# Side-chain swaps in a minibinder against a Nudix hydrolase domain

A glutamate on an exposed helix marks the centre of this site, with a glycine just before it and loops on either side. The target is a Nudix hydrolase domain-containing protein from the Bacteroidota/Chlorobiota group, and the binder is a helical miniprotein of 81 residues.

Target sequence: MSGIVSNFVEVFLFRYFEGKPKYLLLKRSEKVSTPNIWQVLTATINTGETAFQTAIREIGEETGLKVINLYSAPFVSSFYRQDTDSVHIAPIFIAEVSDGSVVISDEHTECKWCNLDEAINLLYWFNQIENLKLTDIHLKEEKYFKTLTETKKIKL

Starting binder sequence: MSEAQRLLERIFDLFRKNGVPDHRGRNYTNAALNLYSYALDDETEELIVRMLRERGGVSEDDARRIAELAAELYRALFLNQ

The two are predicted to dock like this:
Amino acid sequence: MSGIVSNFVEVFLFRYFEGKPKYLLLKRSEKVSTPNIWQVLTATINTGETAFQTAIREIGEETGLKVINLYSAPFVSSFYRQDTDSVHIAPIFIAEVSDGSVVISDEHTECKWCNLDEAINLLYWFNQIENLKLTDIHLKEEKYFKTLTETKKIKL
Amino acid sequence: MSEAQRLLERIFDLFRKNGVPDHRGRNYTNAALNLYSYALDDETEELIVRMLRERGGVSEDDARRIAELAAELYRALFLNQ
């Protein structure tokens, strides 16, 4: 195994619709690697940024949305990449974002606000599906929501 | 016209000067505001300048001016300055 890589973040953007969370999914453009698939926001950490600074910058840059509340998830994204023989580990952020229109960048061609079931059907990567299920539990179950909001909130 | 509107117009004039389409300039402005919401300081300004130079193709001088105007915009919108 050539190593462990931790150079990106995974961000679950949500907004409440009638008191229930919906998640923003993005469809990758033809111009990028792994084109035409639905994913959550991911971003490479720039030199000099912390992981959470990367998250809040990329939310603005890729969607035009403002961050209302930001949480560091108590779980991480991880997967093995066969082509580089490396294990990838990334921090996960859960971000409540402002009302308003999403303005996607050229890296994507579509966006959609999905409930959990819709997102499971659209997401390409099964690790993102599993992480979204964990995120959804943390937003909907009182015990986990309390932990998230009381211990994992990044002050903005 | 509000102070925030005047600041936005100046920011967008600088983006257009650098060939940045309005929809991208809007997203960069909101990215800067997101960063300033965490910390309104010189270190954050430098992160914004880097974003504008490296991802936006904005000149150094104009990137610094935009980052300064975005700090003023943040104050006008969220700190009532």

All structures and changes in binding described here are computed, and none has been checked by measurement.

Helix 2 of the binder lies along the target helix that carries Ile56, Arg57, Gly60 and Glu61, and reaches the loop running from Gly64 to Val67. Binder helix 3 sits alongside, facing target Thr47, Glu49, Glu58 and Glu61. Every swap is made in the binder, and each variant is built on and compared with the incumbent, the best design up to that point.

## The central helix and its flanking loops

Variant 1, A31L+R55E, is predicted to weaken binding sharply. In the incumbent, binder Ala31 nestles against target Arg57, Gly60 and Glu61, while binder Arg55 forms salt bridges with target Glu58 and Glu61. The variant cannot be placed reliably on the target. Leucine may be too large for the space over the glycine, and a glutamate at 55 would face like charges.

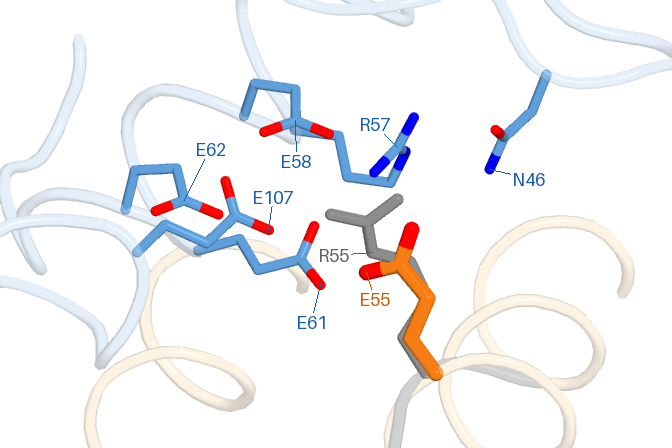
R55E overlaid on the incumbent's pose near target Arg57, Glu58 and Glu61, with the old side chain gray, the new one orange and target residues blue. The close-ups each come from a single predicted structure, whose polar contacts are dashed; the description keeps to bonds found in a majority of the models.

Variant 2, A31S+N34S, also brings a large predicted weakening, with no dependable pose. The amide of binder Asn34 normally hydrogen-bonds to the target backbone at Ile56, Leu65 and Val67, where the helix gives way to a loop. Serine is probably too short to span these groups, and at 31 it puts a hydroxyl where a methyl group fitted closely.

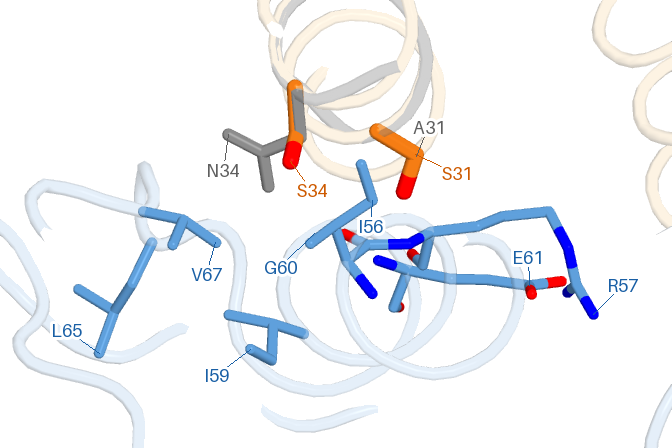
A31S+N34S overlaid on the incumbent's pose, with target Ile56, Gly60, Leu65 and Val67.

With N34S+R50F, variant 3 is predicted to bind far more weakly. Here the complex can be inspected: binder Ser34 only grazes target Ile56, Lys66 and Val67, and the backbone hydrogen bonds are gone. Binder Phe50 rests against target Asn46 and Thr47 but cannot keep the arginine's hydrogen bond to the Thr47 backbone. Binder Ala31 also loses touch with target Glu61. Both swaps remove polar anchors, so either could account for the decline.

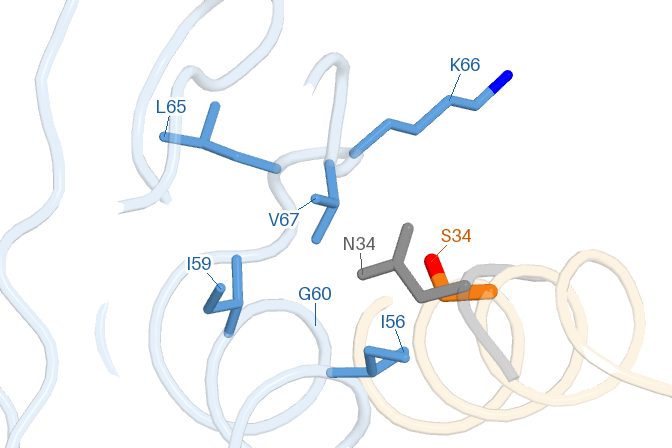
N34S beside target Ile56, Leu65, Lys66 and Val67.

Variant 4, G56A+F78Y, is predicted to strengthen binding and becomes the incumbent. On binder helix 4, Phe78 only brushes target Lys66, whereas tyrosine settles against it, perhaps because a ring with a polar tip suits a lysine neighbour. Binder position 56 has no lasting target contact as glycine or alanine. Alanine favors helical structure and could steady helix 3, but the two contributions are not separated.

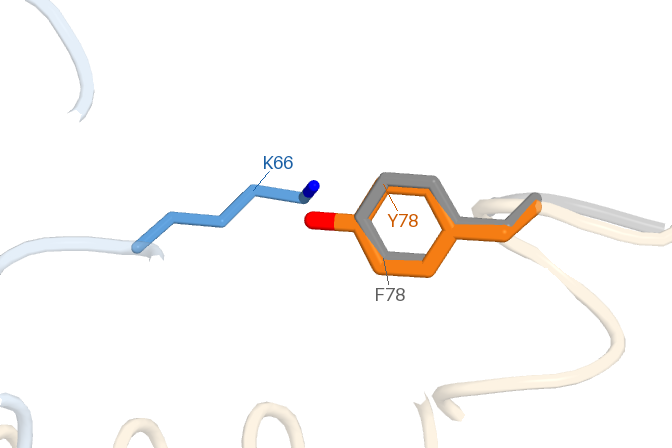
F78Y next to target Lys66.

Variant 5, H23K+Y38A, is predicted to strengthen binding further, and both swaps are carried forward. Binder Lys23 lies against target Val103, as the histidine did. Binder Ala38 gives up the tyrosine's packing with target Phe52, Ile154 and Leu156 and makes only light contacts in that region. Elsewhere, binder Tyr78 gains a hydrogen bond to target Lys66. Removing the ring may let helix 2 sit more comfortably, though the contacts do not clearly explain the gain.

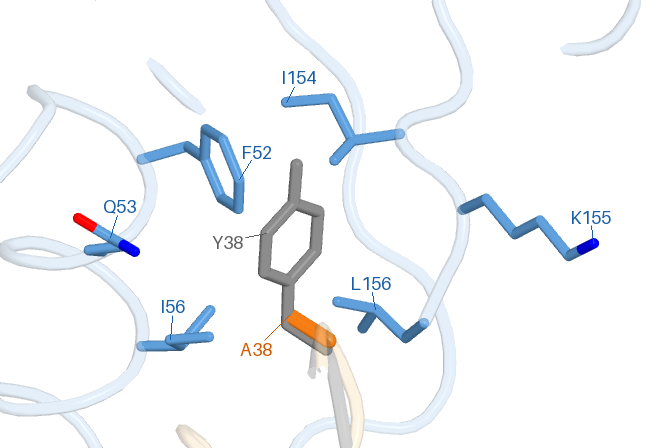
Y38A near target Phe52, Ile56, Ile154 and Leu156.

For variant 6, A31W+R55K, predicted binding weakens greatly and the pose becomes uncertain. Lysine keeps the charge of binder Arg55, which in this incumbent pairs with target Glu58, Glu61 and Glu62, although it lacks the broad guanidinium group. The more drastic change is at 31, where an indole is unlikely to fit the space that alanine occupies over target Gly60.

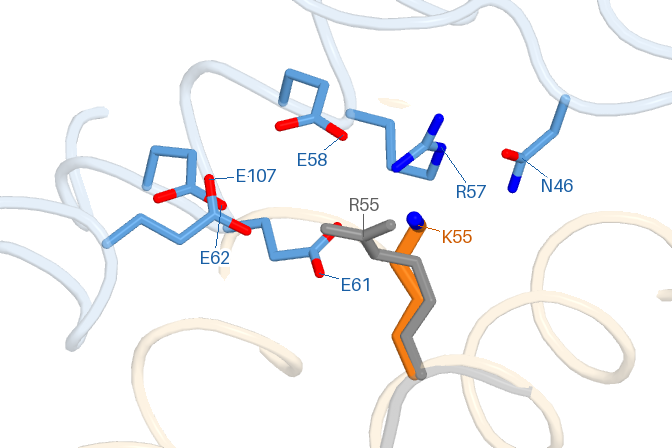
R55K overlaid on the incumbent's pose, with target Arg57, Glu58, Glu61 and Glu62.

Variant 7, A31E+L35D, is predicted to weaken binding severely. Binder Leu35 ordinarily covers target Gln53, Ile56 and Arg57, one helical turn from binder Ala31. No convincing complex emerges with carboxylates at these positions. Although target Arg57 offers a positive charge, it probably cannot repay the cost of burying acids so close to target Ile56 and Glu61.

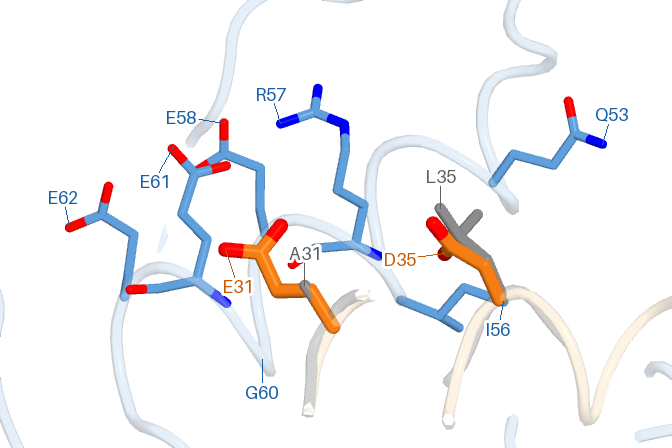
A31E+L35D overlaid on the incumbent's pose, with target Ile56, Arg57, Gly60 and Glu61.

Variant 8, R26K+N30A, is predicted to strengthen binding and takes over as the incumbent. Binder Lys26 leans on target Val103, which the arginine only skimmed. Binder Ala30 loses the asparagine's hydrogen bond to the backbone of target Gly64, but now fits against both Gly60 and Gly64. A methyl group plausibly suits the flat surface that glycines leave exposed. Binder Met51 also reaches target Glu61, while the contact from binder Ala31 to that residue and the hydrogen bond from binder Tyr78 disappear. Neither swap can be credited alone.

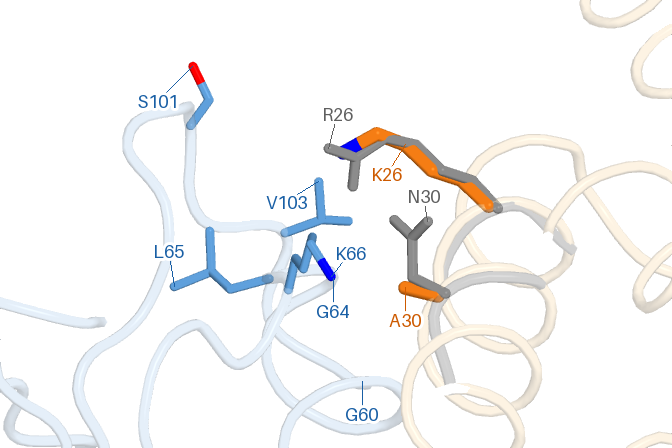
R26K+N30A with target Gly60, Gly64 and Val103.

A large weakening is predicted for variant 9, N34F+A38W, whose placement on the target is unreliable. Phenylalanine cannot reproduce the hydrogen bonds from binder Asn34 to the backbone of target Ile56, Leu65 and Val67. Tryptophan restores bulk at 38, where alanine has only glancing contact with target Phe52 and Leu156. Large rings on successive turns may also crowd the interface.

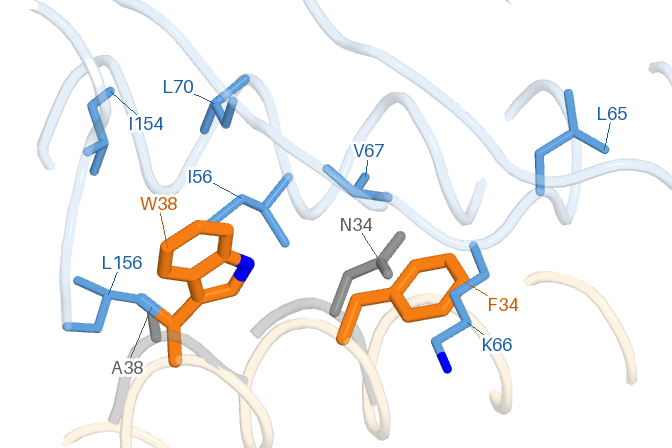
N34F+A38W with target Ile56, Leu65, Val67 and Leu156.

Variant 10, A31N+N34V, is likewise predicted to weaken binding greatly, and no trustworthy pose results. Valine is close in size to binder Asn34, but its side chain offers nothing to the target's backbone polar groups. Asparagine at 31 adds volume and polarity against target Arg57 and Gly60. An amide one turn earlier therefore appears to be no substitute for the one at 34.

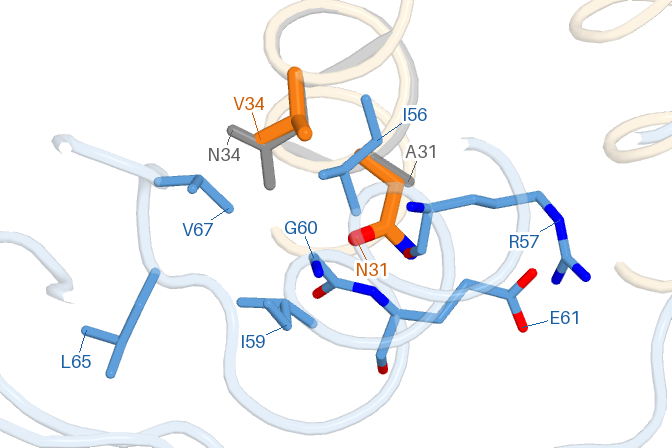
A31N+N34V overlaid on the incumbent's pose, with target Ile56, Gly60, Leu65 and Val67.

## The rim and the helix 3 face

Variant 11, R24K+L35F, leaves predicted binding essentially unchanged and is not retained. Binder Phe35 keeps the leucine's contacts with target Gln53 and Arg57 but not Ile56, and binder Met51 slips off target Glu61. Binder Lys24 just reaches target Asp106, where the arginine had no persistent partner. Position 35 seems able to hold a larger hydrophobic group, with no evident benefit.

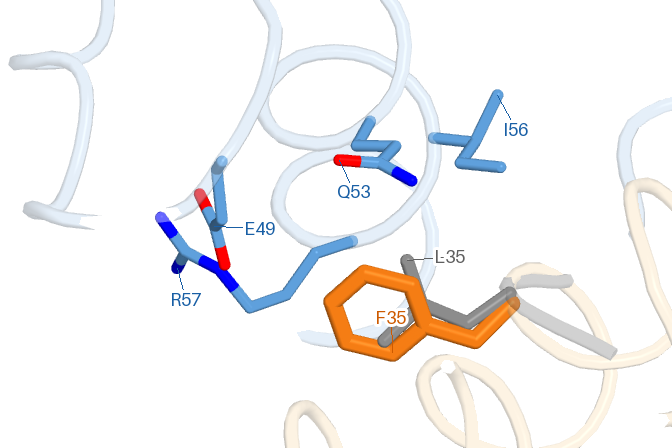
L35F beside target Gln53, Ile56 and Arg57.

Variant 12, R55H+Y78N, is predicted to bind about as well as the incumbent, which stays. Binder His55 trades the arginine's salt bridges for hydrogen bonds to target Asn46 and Glu61, and avoids the like-charge approach to target Arg57. These effects may roughly cancel. Binder Asn78 keeps only faint contact with target Lys66, binder Leu47 gains target Gln53, and binder Ala30 loses target Gly60. Arginine thus appears dispensable at 55, which casts more suspicion on position 31 in variants 1 and 6, although those carry different residues at 55.

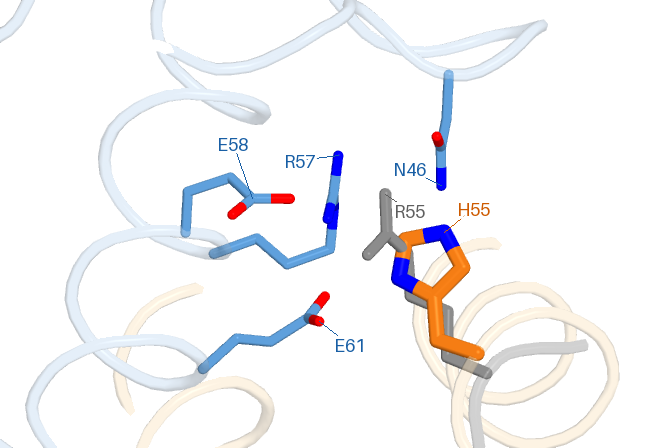
R55H among target Asn46, Arg57, Glu58 and Glu61.

No appreciable change in binding is predicted for variant 13, G19K+S37A, and it is set aside. Binder position 19 lies in a loop and stays clear of the target with either residue. Alanine loosens the contact that binder Ser37 makes with target Leu156, while binder Leu47 picks up target Gln53. The contact with the target's terminal leucine seems to matter little.

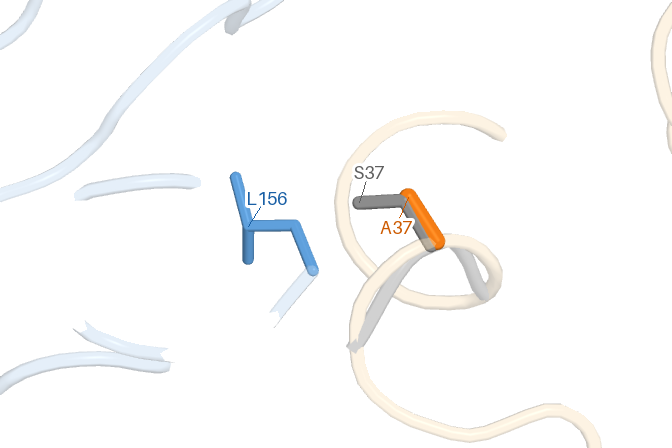
S37A next to target Leu156.

Variant 14, R24E+M51G, is predicted to weaken binding. Binder Glu24 brings a negative charge close to target Asp106. Glycine at 51 removes the methionine's cover over target Arg57 and Glu61, and binder Arg55 loses its salt bridge to target Glu58. Charge repulsion, lost packing and a more flexible helix 3 could each contribute.

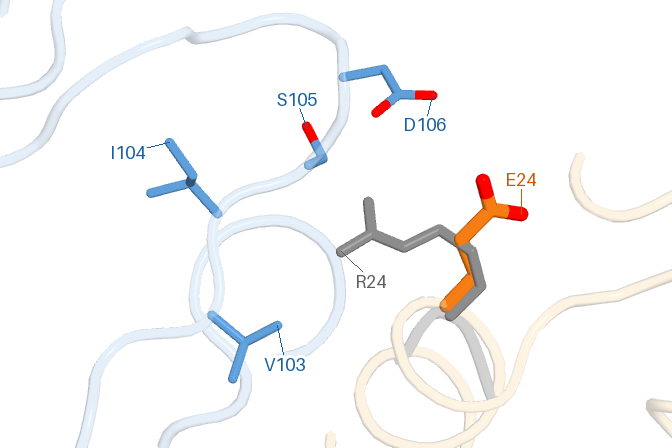
R24E near target Val103, Ser105 and Asp106.

Predicted binding also weakens in variant 15, R24Q+N27K. Binder Asn27 hydrogen-bonds to the backbone of target Glu61 and Val103, linking separate parts of the site. Lysine still lies against both but exchanges those bonds for one to the backbone of target Ile104, while binder Asn34 gains contact with target Lys66. Since neither arginine nor glutamine at 24 holds a target contact, the loss of the bridging amide is the likelier cause.

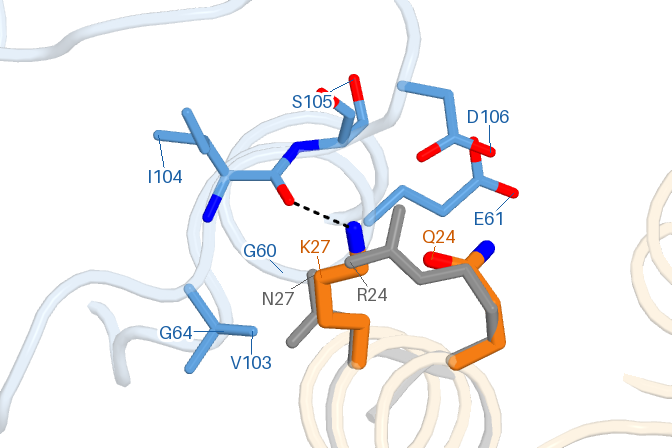
R24Q+N27K with target Glu61, Val103, Ile104 and Asp106.

## The inner face of binder helix 2

Variant 16, N34M+Y78H, is predicted to weaken binding substantially. Binder Met34 fills the space beside target Ile56, Lys66 and Val67 without making any of the asparagine's hydrogen bonds. Binder His78 scarcely meets target Lys66, and the contacts of binder Ala30 with target Gly60 and binder Ser37 with target Leu156 are lost. Because variant 12 tolerates the loss of Tyr78, position 34 probably dominates, suggesting that packing cannot replace its polar bonds.

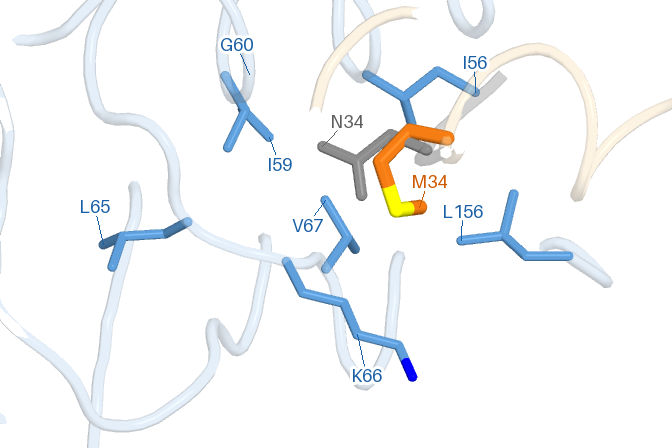
N34M beside target Ile56, Leu65, Lys66 and Val67.

Variant 17, N27Y+L35N, gives a steep predicted weakening and no well-defined complex. Tyrosine is probably too long to repeat the bonds from binder Asn27 to the backbone of target Glu61 and Val103. At 35, asparagine replaces the hydrophobic cover over target Ile56 and the stem of Arg57 with a polar group. Both changes are plausible causes.

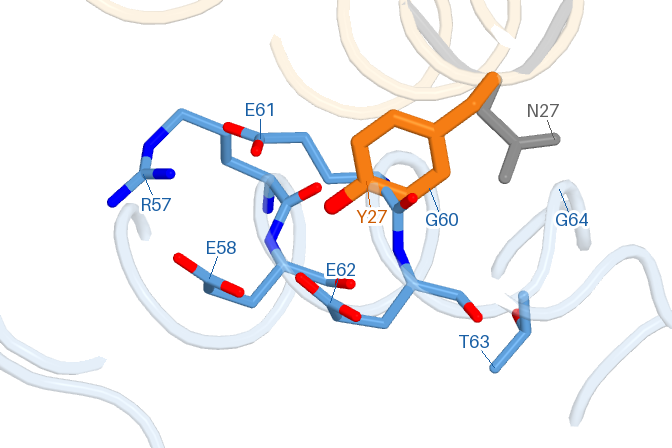
N27Y overlaid on the incumbent's pose, with target Gly60, Glu61 and Gly64.

Variant 18, A31H+L35V, is predicted to bind much more weakly, again without a credible pose. An imidazole at 31 likely holds the binder away from target Arg57 and Gly60. Valine keeps position 35 hydrophobic, but it is shorter than leucine and less favorable in a helix, so it may cover target Gln53 and Ile56 poorly.

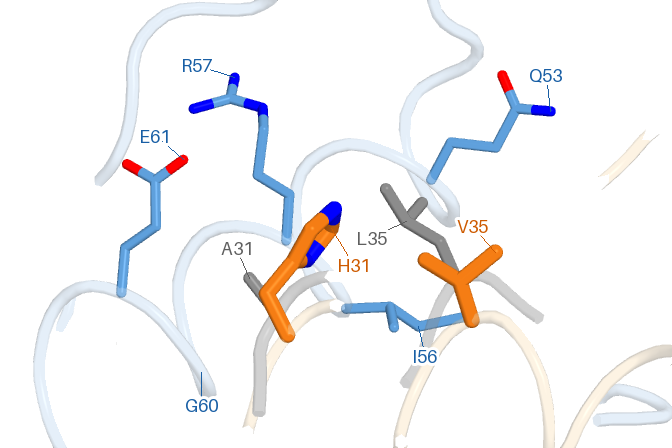
A31H+L35V overlaid on the incumbent's pose, with target Gln53, Ile56, Arg57 and Gly60.

## The resulting interface

The best design overall is variant 8, which carries H23K+R26K+N30A+Y38A+G56A+F78Y. It is predicted to bind far more strongly than the starting design, and its interface is modelled with confidence.

Final binder sequence: MSEAQRLLERIFDLFRKNGVPDKRGKNYTAAALNLYSAALDDETEELIVRMLRERAGVSEDDARRIAELAAELYRALYLNQ

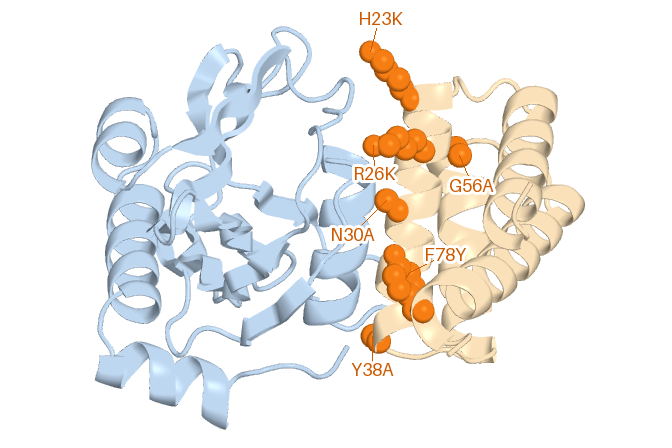
The whole final complex, with the target pale blue, the binder pale orange and the side chains that differ from the start shown as orange spheres.

The predictions favor a binder helix that lies close over target Gly60 and grips exposed backbone on either side. Binder Asn34 serves the backbone of target Ile56, Leu65 and Val67, and binder Asn27 serves that of Glu61 and Val103. Between them, position 31 appears to need alanine. Every variant altering 27, 31 or 34 is predicted to weaken binding, although each also carries a second swap.

Around this core, the predictions favor a hydrophobic residue such as leucine or phenylalanine at binder position 35, methionine at 51, and arginine or histidine at 55 to engage target Glu61. Binder Arg50 retains its hydrogen bond to the backbone of target Thr47. Alanines at binder positions 30, 38 and 56, lysines at 23 and 26 against target Val103, and tyrosine at 78 against target Lys66 all enter in pairs predicted to strengthen binding, so their individual value is uncertain.

The changes to avoid, on these predictions, are added bulk or polarity at binder position 31, loss of the amides at 27 and 34, small or polar residues at 35, glycine at 51, and acids facing target Glu58, Glu61 or Asp106.